The target is the divalent-cation tolerance protein CutA from Sphingomonadaceae.

Target sequence: MSDIALLQTTFGTAEEAEAVARVLVEEGLAACVNVMASCTSIFHWKDAVQTEVETPVLFKTSMARALALRDRLIELHSYDLPMIELWPAAATEDGARWIEETLAR

Starting nanobody, numbered sequentially along its chain: QVQLQESGGGLVQPGGSLRLSCAASGSFSGINVVGWYRQVPGKERELVATIFINGATYFADSARGRFTISRGNAKNTVYLQMNNLKPEDTAVYYCWSTAKGKSYGGTWGQGTQVTVSS

Folding the sequences together gives this model.
């Protein structure tokens, strides 16, 4: 098992999620992006509990590129305050090698 | 309410050029991203090109090198310049955008037909 970096965020629509994902893959910051089915987000905002439909996205990259990916994601995201979670994950040796080779292009 | 209107579609011979426009109207807090999508009957819409407020762009492989995307001087219009058009570029072209800030949705235009045939 070798470590890779995972980043997760949500977008207001699948269209925005796809547009951002494609830029981040094109720029070599993410090796793979999973644009997921919509979710229901429940949260406090401006003194009320809000309910919104969002599109969750999981980015897969190397540990070396994780912070650059995060910073670029913030620049591209439409939200003023996007929630972005970053963590290391153990991947198969072949999976981690594929990520490194993909990002080296 | 934000509304988008595409224009510039039409019939053109292979090798020709068209410039599509996407104009935004209504209440608008600022465009974060504009995407051009296209749809061939019987297929899902596919992303062709995007431009973000910060200048980042993306082009699908089918468009790369032939299409360019730009914002107009008034910042409420985005252009897709399509050069060296091929029959496989025939589709309805839609613009889509979302606003900067807390945005829980985007807006689609009504579409403009592009037909490339001899």
């Amino acid at each position: 098992m070798s470590d890779i970096a995972l980043l997760q965020t949500t977008f207001g629509t699948a269209e925005e999620a796809e547009a951002v994902a494609r830029v981040l893959v094109e720029e070599g910051l993410a090796a793979c992006v999973n644009v997921m089915a919509s979710c229901t987000s429940i949260f406090h905002w401006k003194d009320a509990v809000q309910t919104e439909v969002e599109t969750p996205v999981l980015f897969k990259t190397s540990m070396a590129r994780a912070l650059a990916l995060r910073d670029r994601l913030i620049e591209l995201h439409s939200y003023d305050l996007p929630m972005i979670e970053l963590w290391p994950a153990a991947a198969t040796e072949d999976g981690a090698r594929w990520i490194e080779e993909t990002l080296a292009r | 309410q934000v509304q988008l209107q595409e224009s510039g579609g039409g019939l053109v011979q292979p090798g020709g050029s068209l410039r599509l426009s996407c104009a935004a109207s209504g209440s608008f807090s600022g465009i974060n991203v504009v995407g051009w999508y296209r749809q061939v009957p019987g297929k899902e819409r596919e992303l062709v090109a995007t431009i973000f407020i910060n200048g980042a762009t993306y082009f699908a492989d089918s468009a790369r090198g032939r299409f360019t995307i730009s914002r107009g001087n008034a910042k409420n219009t985005v252009y897709l310049q399509m050069n060296n058009l091929k029959p496989e570029d025939t589709a309805v072209y839609y613009c889509w955008s979302t606003a900067k800030g807390k945005s829980y949705g985007g807006t689609w235009g009504q579409g403009t037909q592009v037909t490339v045939s001899s």

All structures and outcomes here are computed predictions, not measurements, and real binding may differ.

Problem: How does the nanobody fare with F to A at position 52 and N to Q at position 54?

Solution: It ranks far worse than the starting design, which remains the incumbent. In CDR2, F52 covers the target's A19, V20, V23 and L76, whereas alanine keeps only V23. The pose shifts, and Q54 gains a backbone hydrogen bond to the target's R72, probably poor compensation for uncovering a hydrophobic patch.

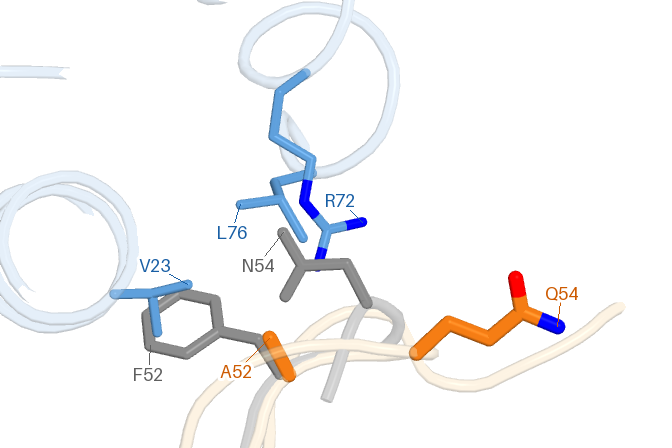
F to A at position 52 and N to Q at position 54 (old gray, new orange) appear near target V23, R72 and L76 (blue), with the old binder overlaid on the new pose. The close-ups each come from a single predicted structure, whose polar contacts are dashed; the text goes by what most predictions agree on, which may be fewer bonds.

Problem: What about F to Y at position 52 with G to F at position 105?

Solution: This candidate is far inferior by the score. It cannot be placed reliably on CutA, so its contacts are unknown. Tyrosine's hydroxyl may suit the hydrophobic patch poorly, though the added bulk in CDR3 could also matter.

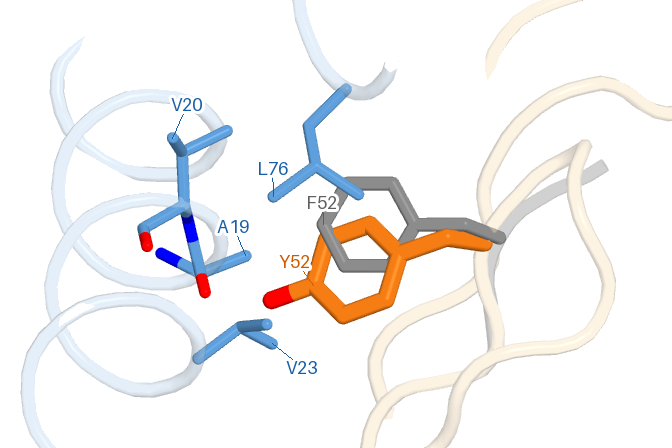
F to Y at position 52 is overlaid on the earlier pose, beside target A19, V20, V23 and L76.

Problem: What follows from Y to H at position 58 and K to P at position 100?

Solution: Predicted binding is far weaker, and the binder's placement is uncertain. In the incumbent, Y58 of CDR2 hydrogen-bonds to CutA's R22, and K100 of CDR3 to the backbone of CutA's H77. Either bond may be lost, and proline could distort the loop.

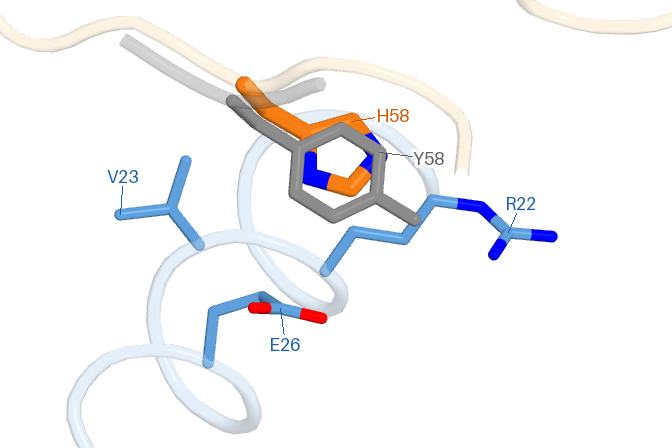
Y to H at position 58 appears with target R22, V23 and E26.

Problem: How do Y to W at position 58 and K to R at position 102 compare?

Solution: The candidate ranks better and becomes the incumbent. W58 gives up the hydrogen bond but lies against the target's R22 and E26, whose long side chains plausibly suit a broader ring. In CDR3, R102 keeps lysine's contact with target Y79. Neither substitution is tested alone.

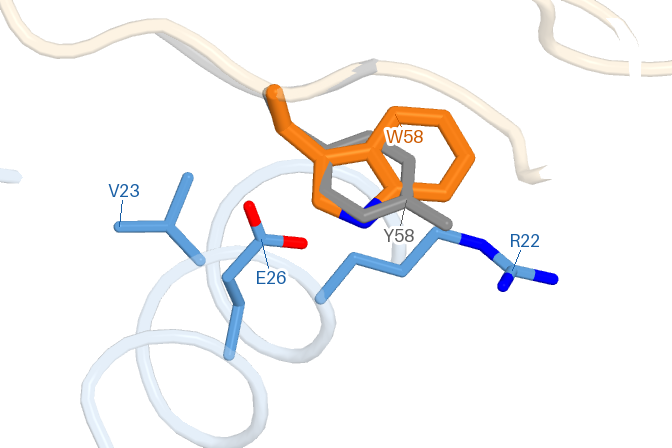
Y to W at position 58 appears with target R22, V23 and E26.

Problem: What happens with F to Y at position 52, W to N at position 58 and G to Y at position 106?

Solution: The ranking is far worse, and no dependable complex emerges. Both aromatic contacts of CDR2 are altered, a likely cost, although a large ring replacing the glycine near target T13 may contribute.

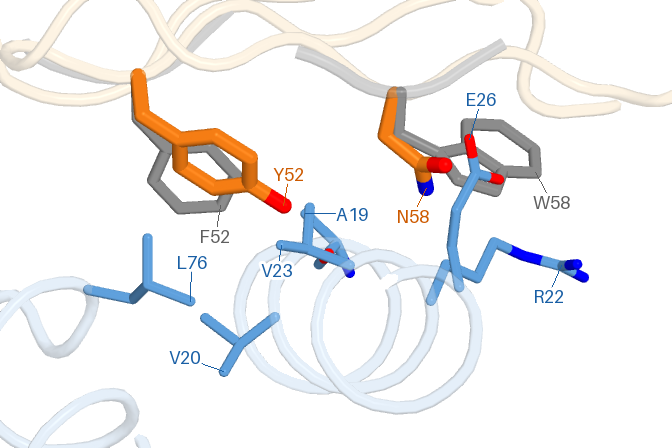
F to Y at position 52 and W to N at position 58 are overlaid on the earlier pose, near target A19, R22, V23, E26 and L76.

Problem: Do T to D at position 57 and Y to S at position 104 change the ranking?

Solution: It is about level, so the incumbent stays. Position 57 only grazes CutA's V23 either way. Serine drops Y104's contacts with CutA's E52 and E54, while the binder's R102 gains a salt bridge to E52, perhaps offsetting the loss.

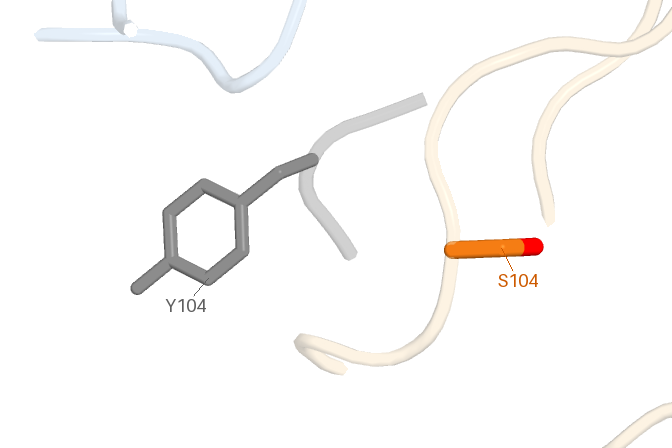
Y to S at position 104 is shown with the old binder overlaid on the new pose.

Problem: Where do R to I at position 102 and G to L at position 105 leave the design?

Solution: It is predicted to bind far more weakly. I102 loses the contact with target Y79, and the binder's Y104 leaves target E52. L105 merely brushes target G12 and T13, apparently offering little in return.

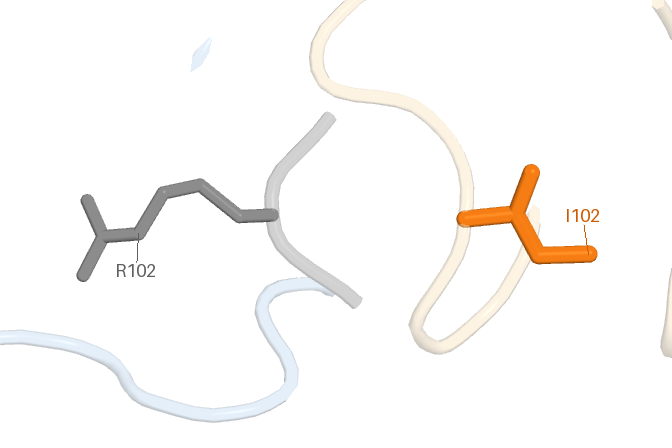
R to I at position 102 is shown with the old binder overlaid on the new pose.

Problem: What comes of G to T at position 101 and G to Q at position 105?

Solution: By the score, the pair is far inferior. G101's backbone hydrogen bond to the backbone of CutA's S78 disappears, as do the bonds from the binder's N32 and K100 to the same stretch. Q105 finds no lasting partner. Glycine may be what lets CDR3 approach this target loop so closely.

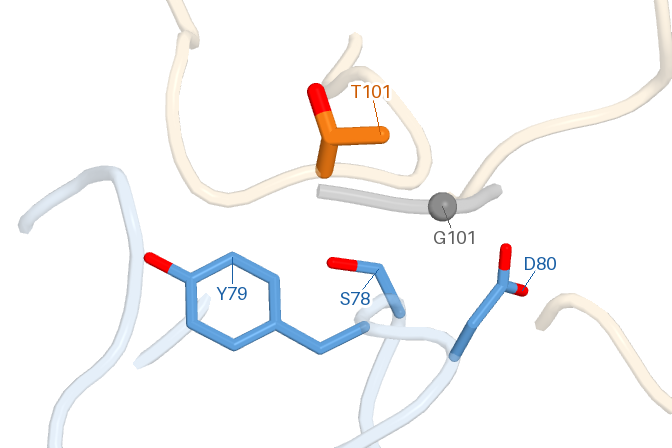
G to T at position 101 appears with target S78, Y79 and D80.

Problem: How does F to Y at position 52 fare alongside T to Y at position 98?

Solution: It ranks far worse, with no trustworthy placement. A ring may crowd the spot where T98 of CDR3 meets target E16. Still, every candidate with Y52 has fared this way, which casts suspicion on the hydroxyl without isolating it.

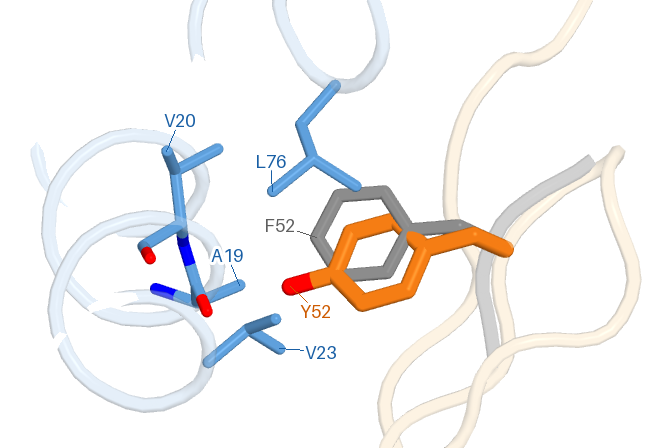
F to Y at position 52 is overlaid on the earlier pose, among target A19, V20, V23 and L76.

Problem: What is the effect of N to S at position 32, A to E at position 56 and G to D at position 101?

Solution: The candidate ranks worse. In CDR1, S32 loses the hydrogen bond to the backbone of target L76, while D101 trades the bond to target S78 for contact with target W45. E56 forms a salt bridge with CutA's R72 but sits near its E27 and E75, where repulsion may cancel the benefit.

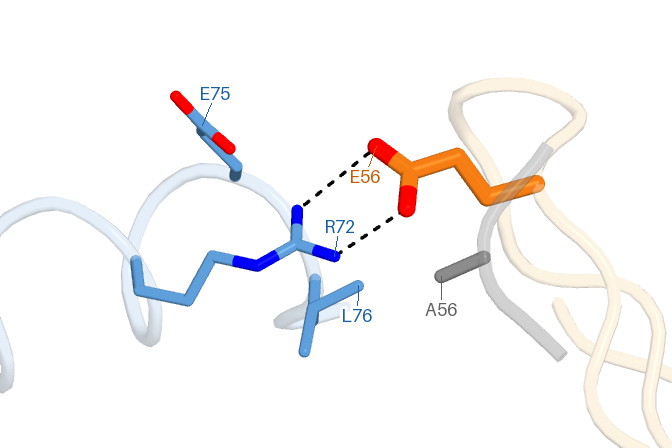
A to E at position 56 appears with target R72, E75 and L76.

Problem: And F to I at position 52 with A to Y at position 99?

Solution: Far weaker binding is predicted. Isoleucine keeps the target's V20, V23 and L76 but leaves A19 to the binder's T50. Y99, like alanine, hardly reaches target S78, and neighbouring K100 loses its contact there. The patch may need phenylalanine's shape as well as its hydrophobicity, though Y99 could share the blame.

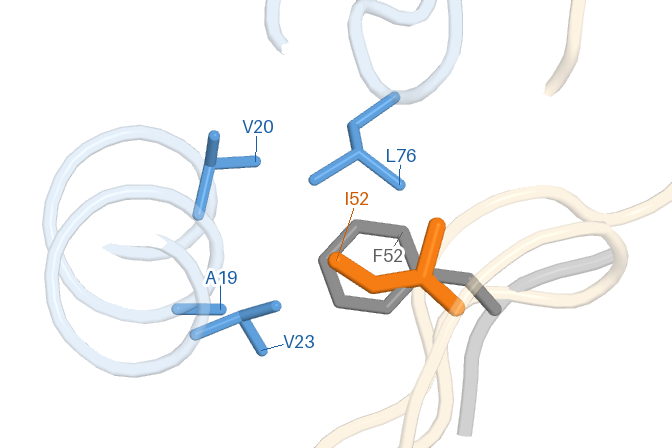
F to I at position 52 appears with target A19, V20, V23 and L76.

Problem: How does a candidate with T to V at position 50 and K to T at position 100 rank?

Solution: It ranks far worse. V50 in CDR2 settles against CutA's A19, but T100 loses lysine's hold on CutA's H77 and S78. Threonine is probably too short to reach that loop.

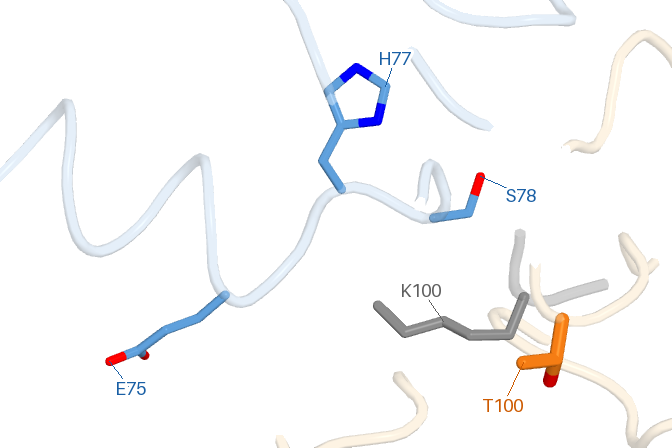
K to T at position 100 appears with target E75, H77 and S78.

Problem: What do W to Y at position 58 and Y to F at position 104 bring?

Solution: The result is inferior by the score. Y58 regains its hydrogen bond to target R22, and F104 adds target F43 and Y79, while the binder's T98 loses target E16. These contacts do not readily explain the decline, though it fits a preference for W58.

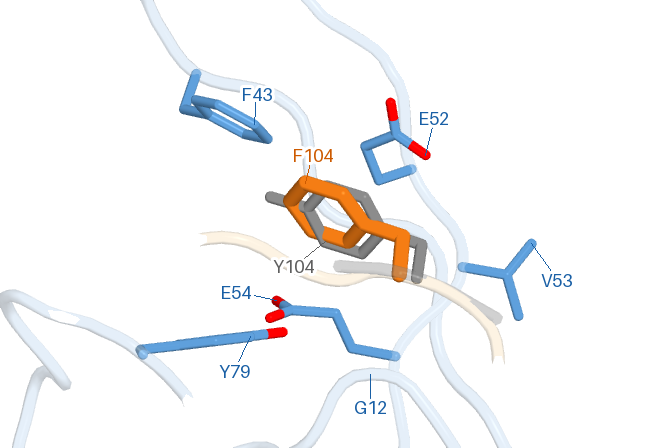
Y to F at position 104 appears with target F43, E52, E54 and Y79.

Problem: What about N to H at position 32, T to L at position 98 and Y to S at position 104?

Solution: This candidate is superior by the score, and all three substitutions carry forward. H32 keeps the bond to the backbone of CutA's L76 and rests along L76, H77 and S78. L98 spans the target's E16 and S78. S104 leaves the interface, possibly making room for the binder's R102, which gains contact with target F43 and a salt bridge to target E52. The credit cannot be divided.

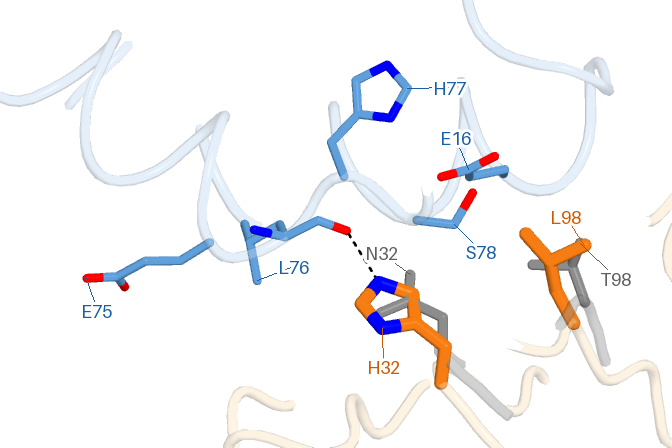
N to H at position 32 and T to L at position 98 appear with target E16, L76, H77 and S78.

Problem: How do N to I at position 54 and R to H at position 102 fare?

Solution: Predicted binding is about unchanged, and the incumbent stands. H102 keeps target Y79 but loses F43 and the salt bridges to E52 and E54. I54 makes closer contact with target E75 and L76, which may compensate.

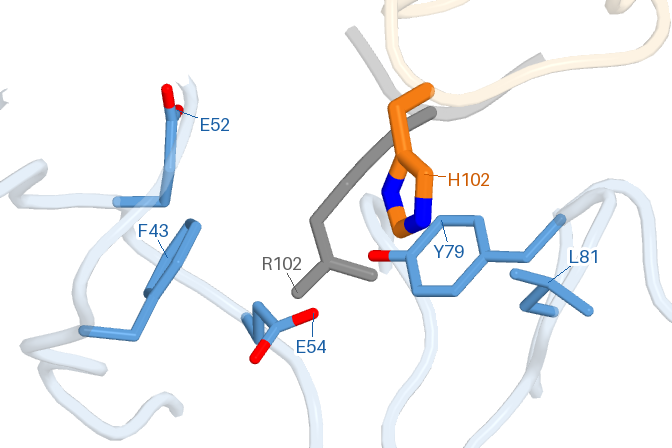
R to H at position 102 appears with target F43, E52, E54 and Y79.

Problem: What results from W to L at position 96 and R to S at position 102?

Solution: The candidate ranks far worse. L96 retains CutA's E15 but not E16, and serine forfeits arginine's aromatic and acidic partners. New polar contacts from the binder's K100 and S103 seem unable to replace these large CDR3 side chains.

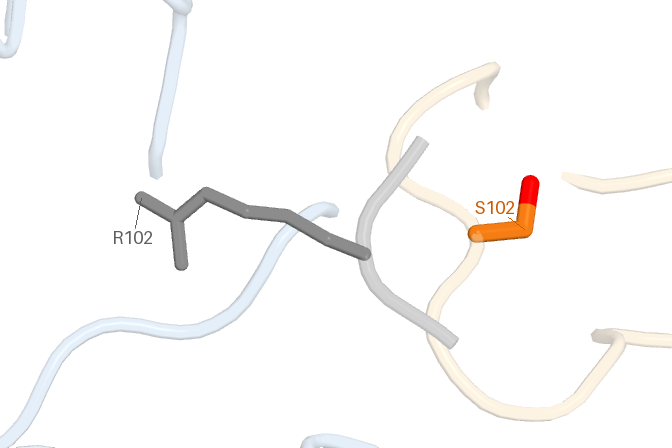
R to S at position 102 is shown with the old binder overlaid on the new pose.

Problem: Where do A to T at position 56 and S to G at position 103 lead?

Solution: The design is predicted to bind more tightly and takes over as incumbent. Where alanine only skims the surface, T56 nestles against the target's V23 and L76 and hydrogen-bonds to its R72. A methyl and a hydroxyl plausibly suit this border between nonpolar and charged residues. G103 scarcely meets target E52, but its flexibility may contribute.

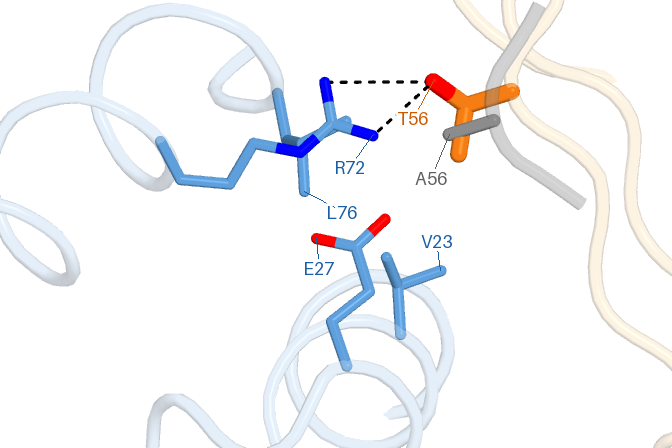
A to T at position 56 appears with target V23, E27, R72 and L76.

Problem: What happens with I to V at position 31, H to N at position 32 and G to R at position 105?

Solution: The candidate roughly ties and is not adopted. Position 31 stays off the interface. N32 keeps the bond to target L76 with less surrounding contact, and R105 adds a bond to the backbone of target G12. The changes may be individually small or may balance out.

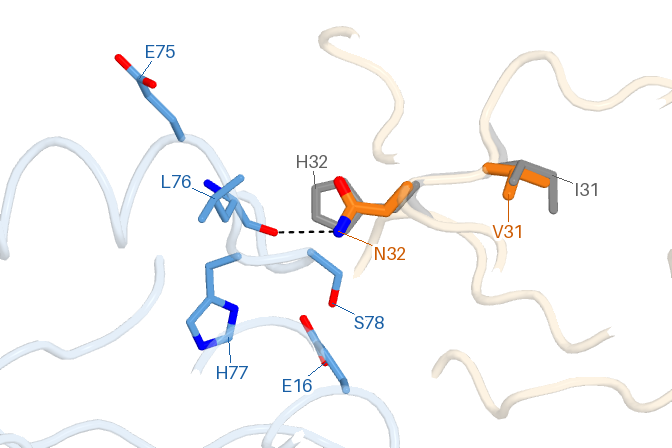
H to N at position 32 and I to V at position 31 appear with target L76, H77 and S78.

Problem: How do H to T at position 32, W to E at position 58 and W to S at position 96 compare?

Solution: They are far inferior by the score, and the complex cannot be modelled with confidence. Rings that rest on CutA vanish from all three CDRs, and E58 might repel the target's E26, but no single cause can be identified.

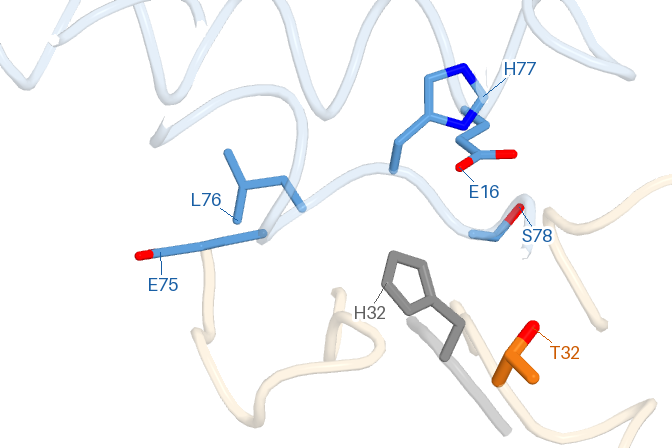
H to T at position 32 appears with target L76, H77 and S78.

The best design ranks far better than the start. It carries H32, T56, W58, L98, R102, G103 and S104, and its sequence is: QVQLQESGGGLVQPGGSLRLSCAASGSFSGIHVVGWYRQVPGKERELVATIFINGTTWFADSARGRFTISRGNAKNTVYLQMNNLKPEDTAVYYCWSLAKGRGSGGTWGQGTQVTVSS

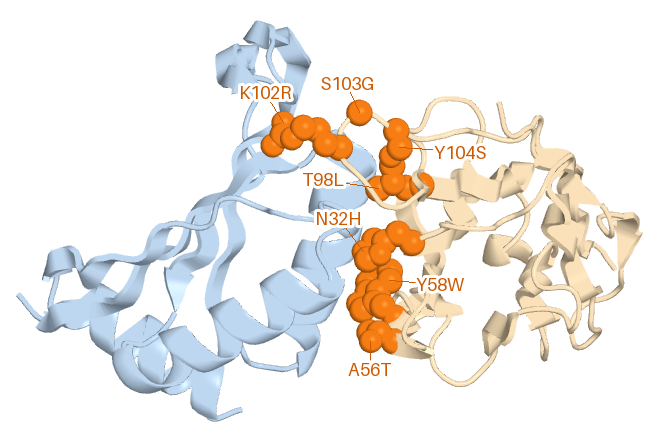
The final complex shows the target in pale blue and the binder in pale orange, with side chains that differ from the start as orange spheres.

The predictions favor a binder with F52 on CutA's hydrophobic patch of A19, V20, V23 and L76, a small, neutral hydrogen-bonding residue such as T56 at its rim, and the broad rings of W58 and W96 along the helix bearing CutA's E15, E16, R22 and E26. The framework's R64 adds a salt bridge to that E26. For the target backbone from L76 to S78, they favor histidine or asparagine at binder position 32 and glycine at 101, with K100 best left in place. Position 102 appears to need a side chain that reaches target Y79, and arginine also pairs with target E52 and E54 when position 104 is small.

The predictions disfavor candidates that replace F52, shrink either of those tryptophans, add a side chain at 101 or put an acid near CutA's E27 and E75. Because substitutions always come in groups, each of these preferences remains an inference.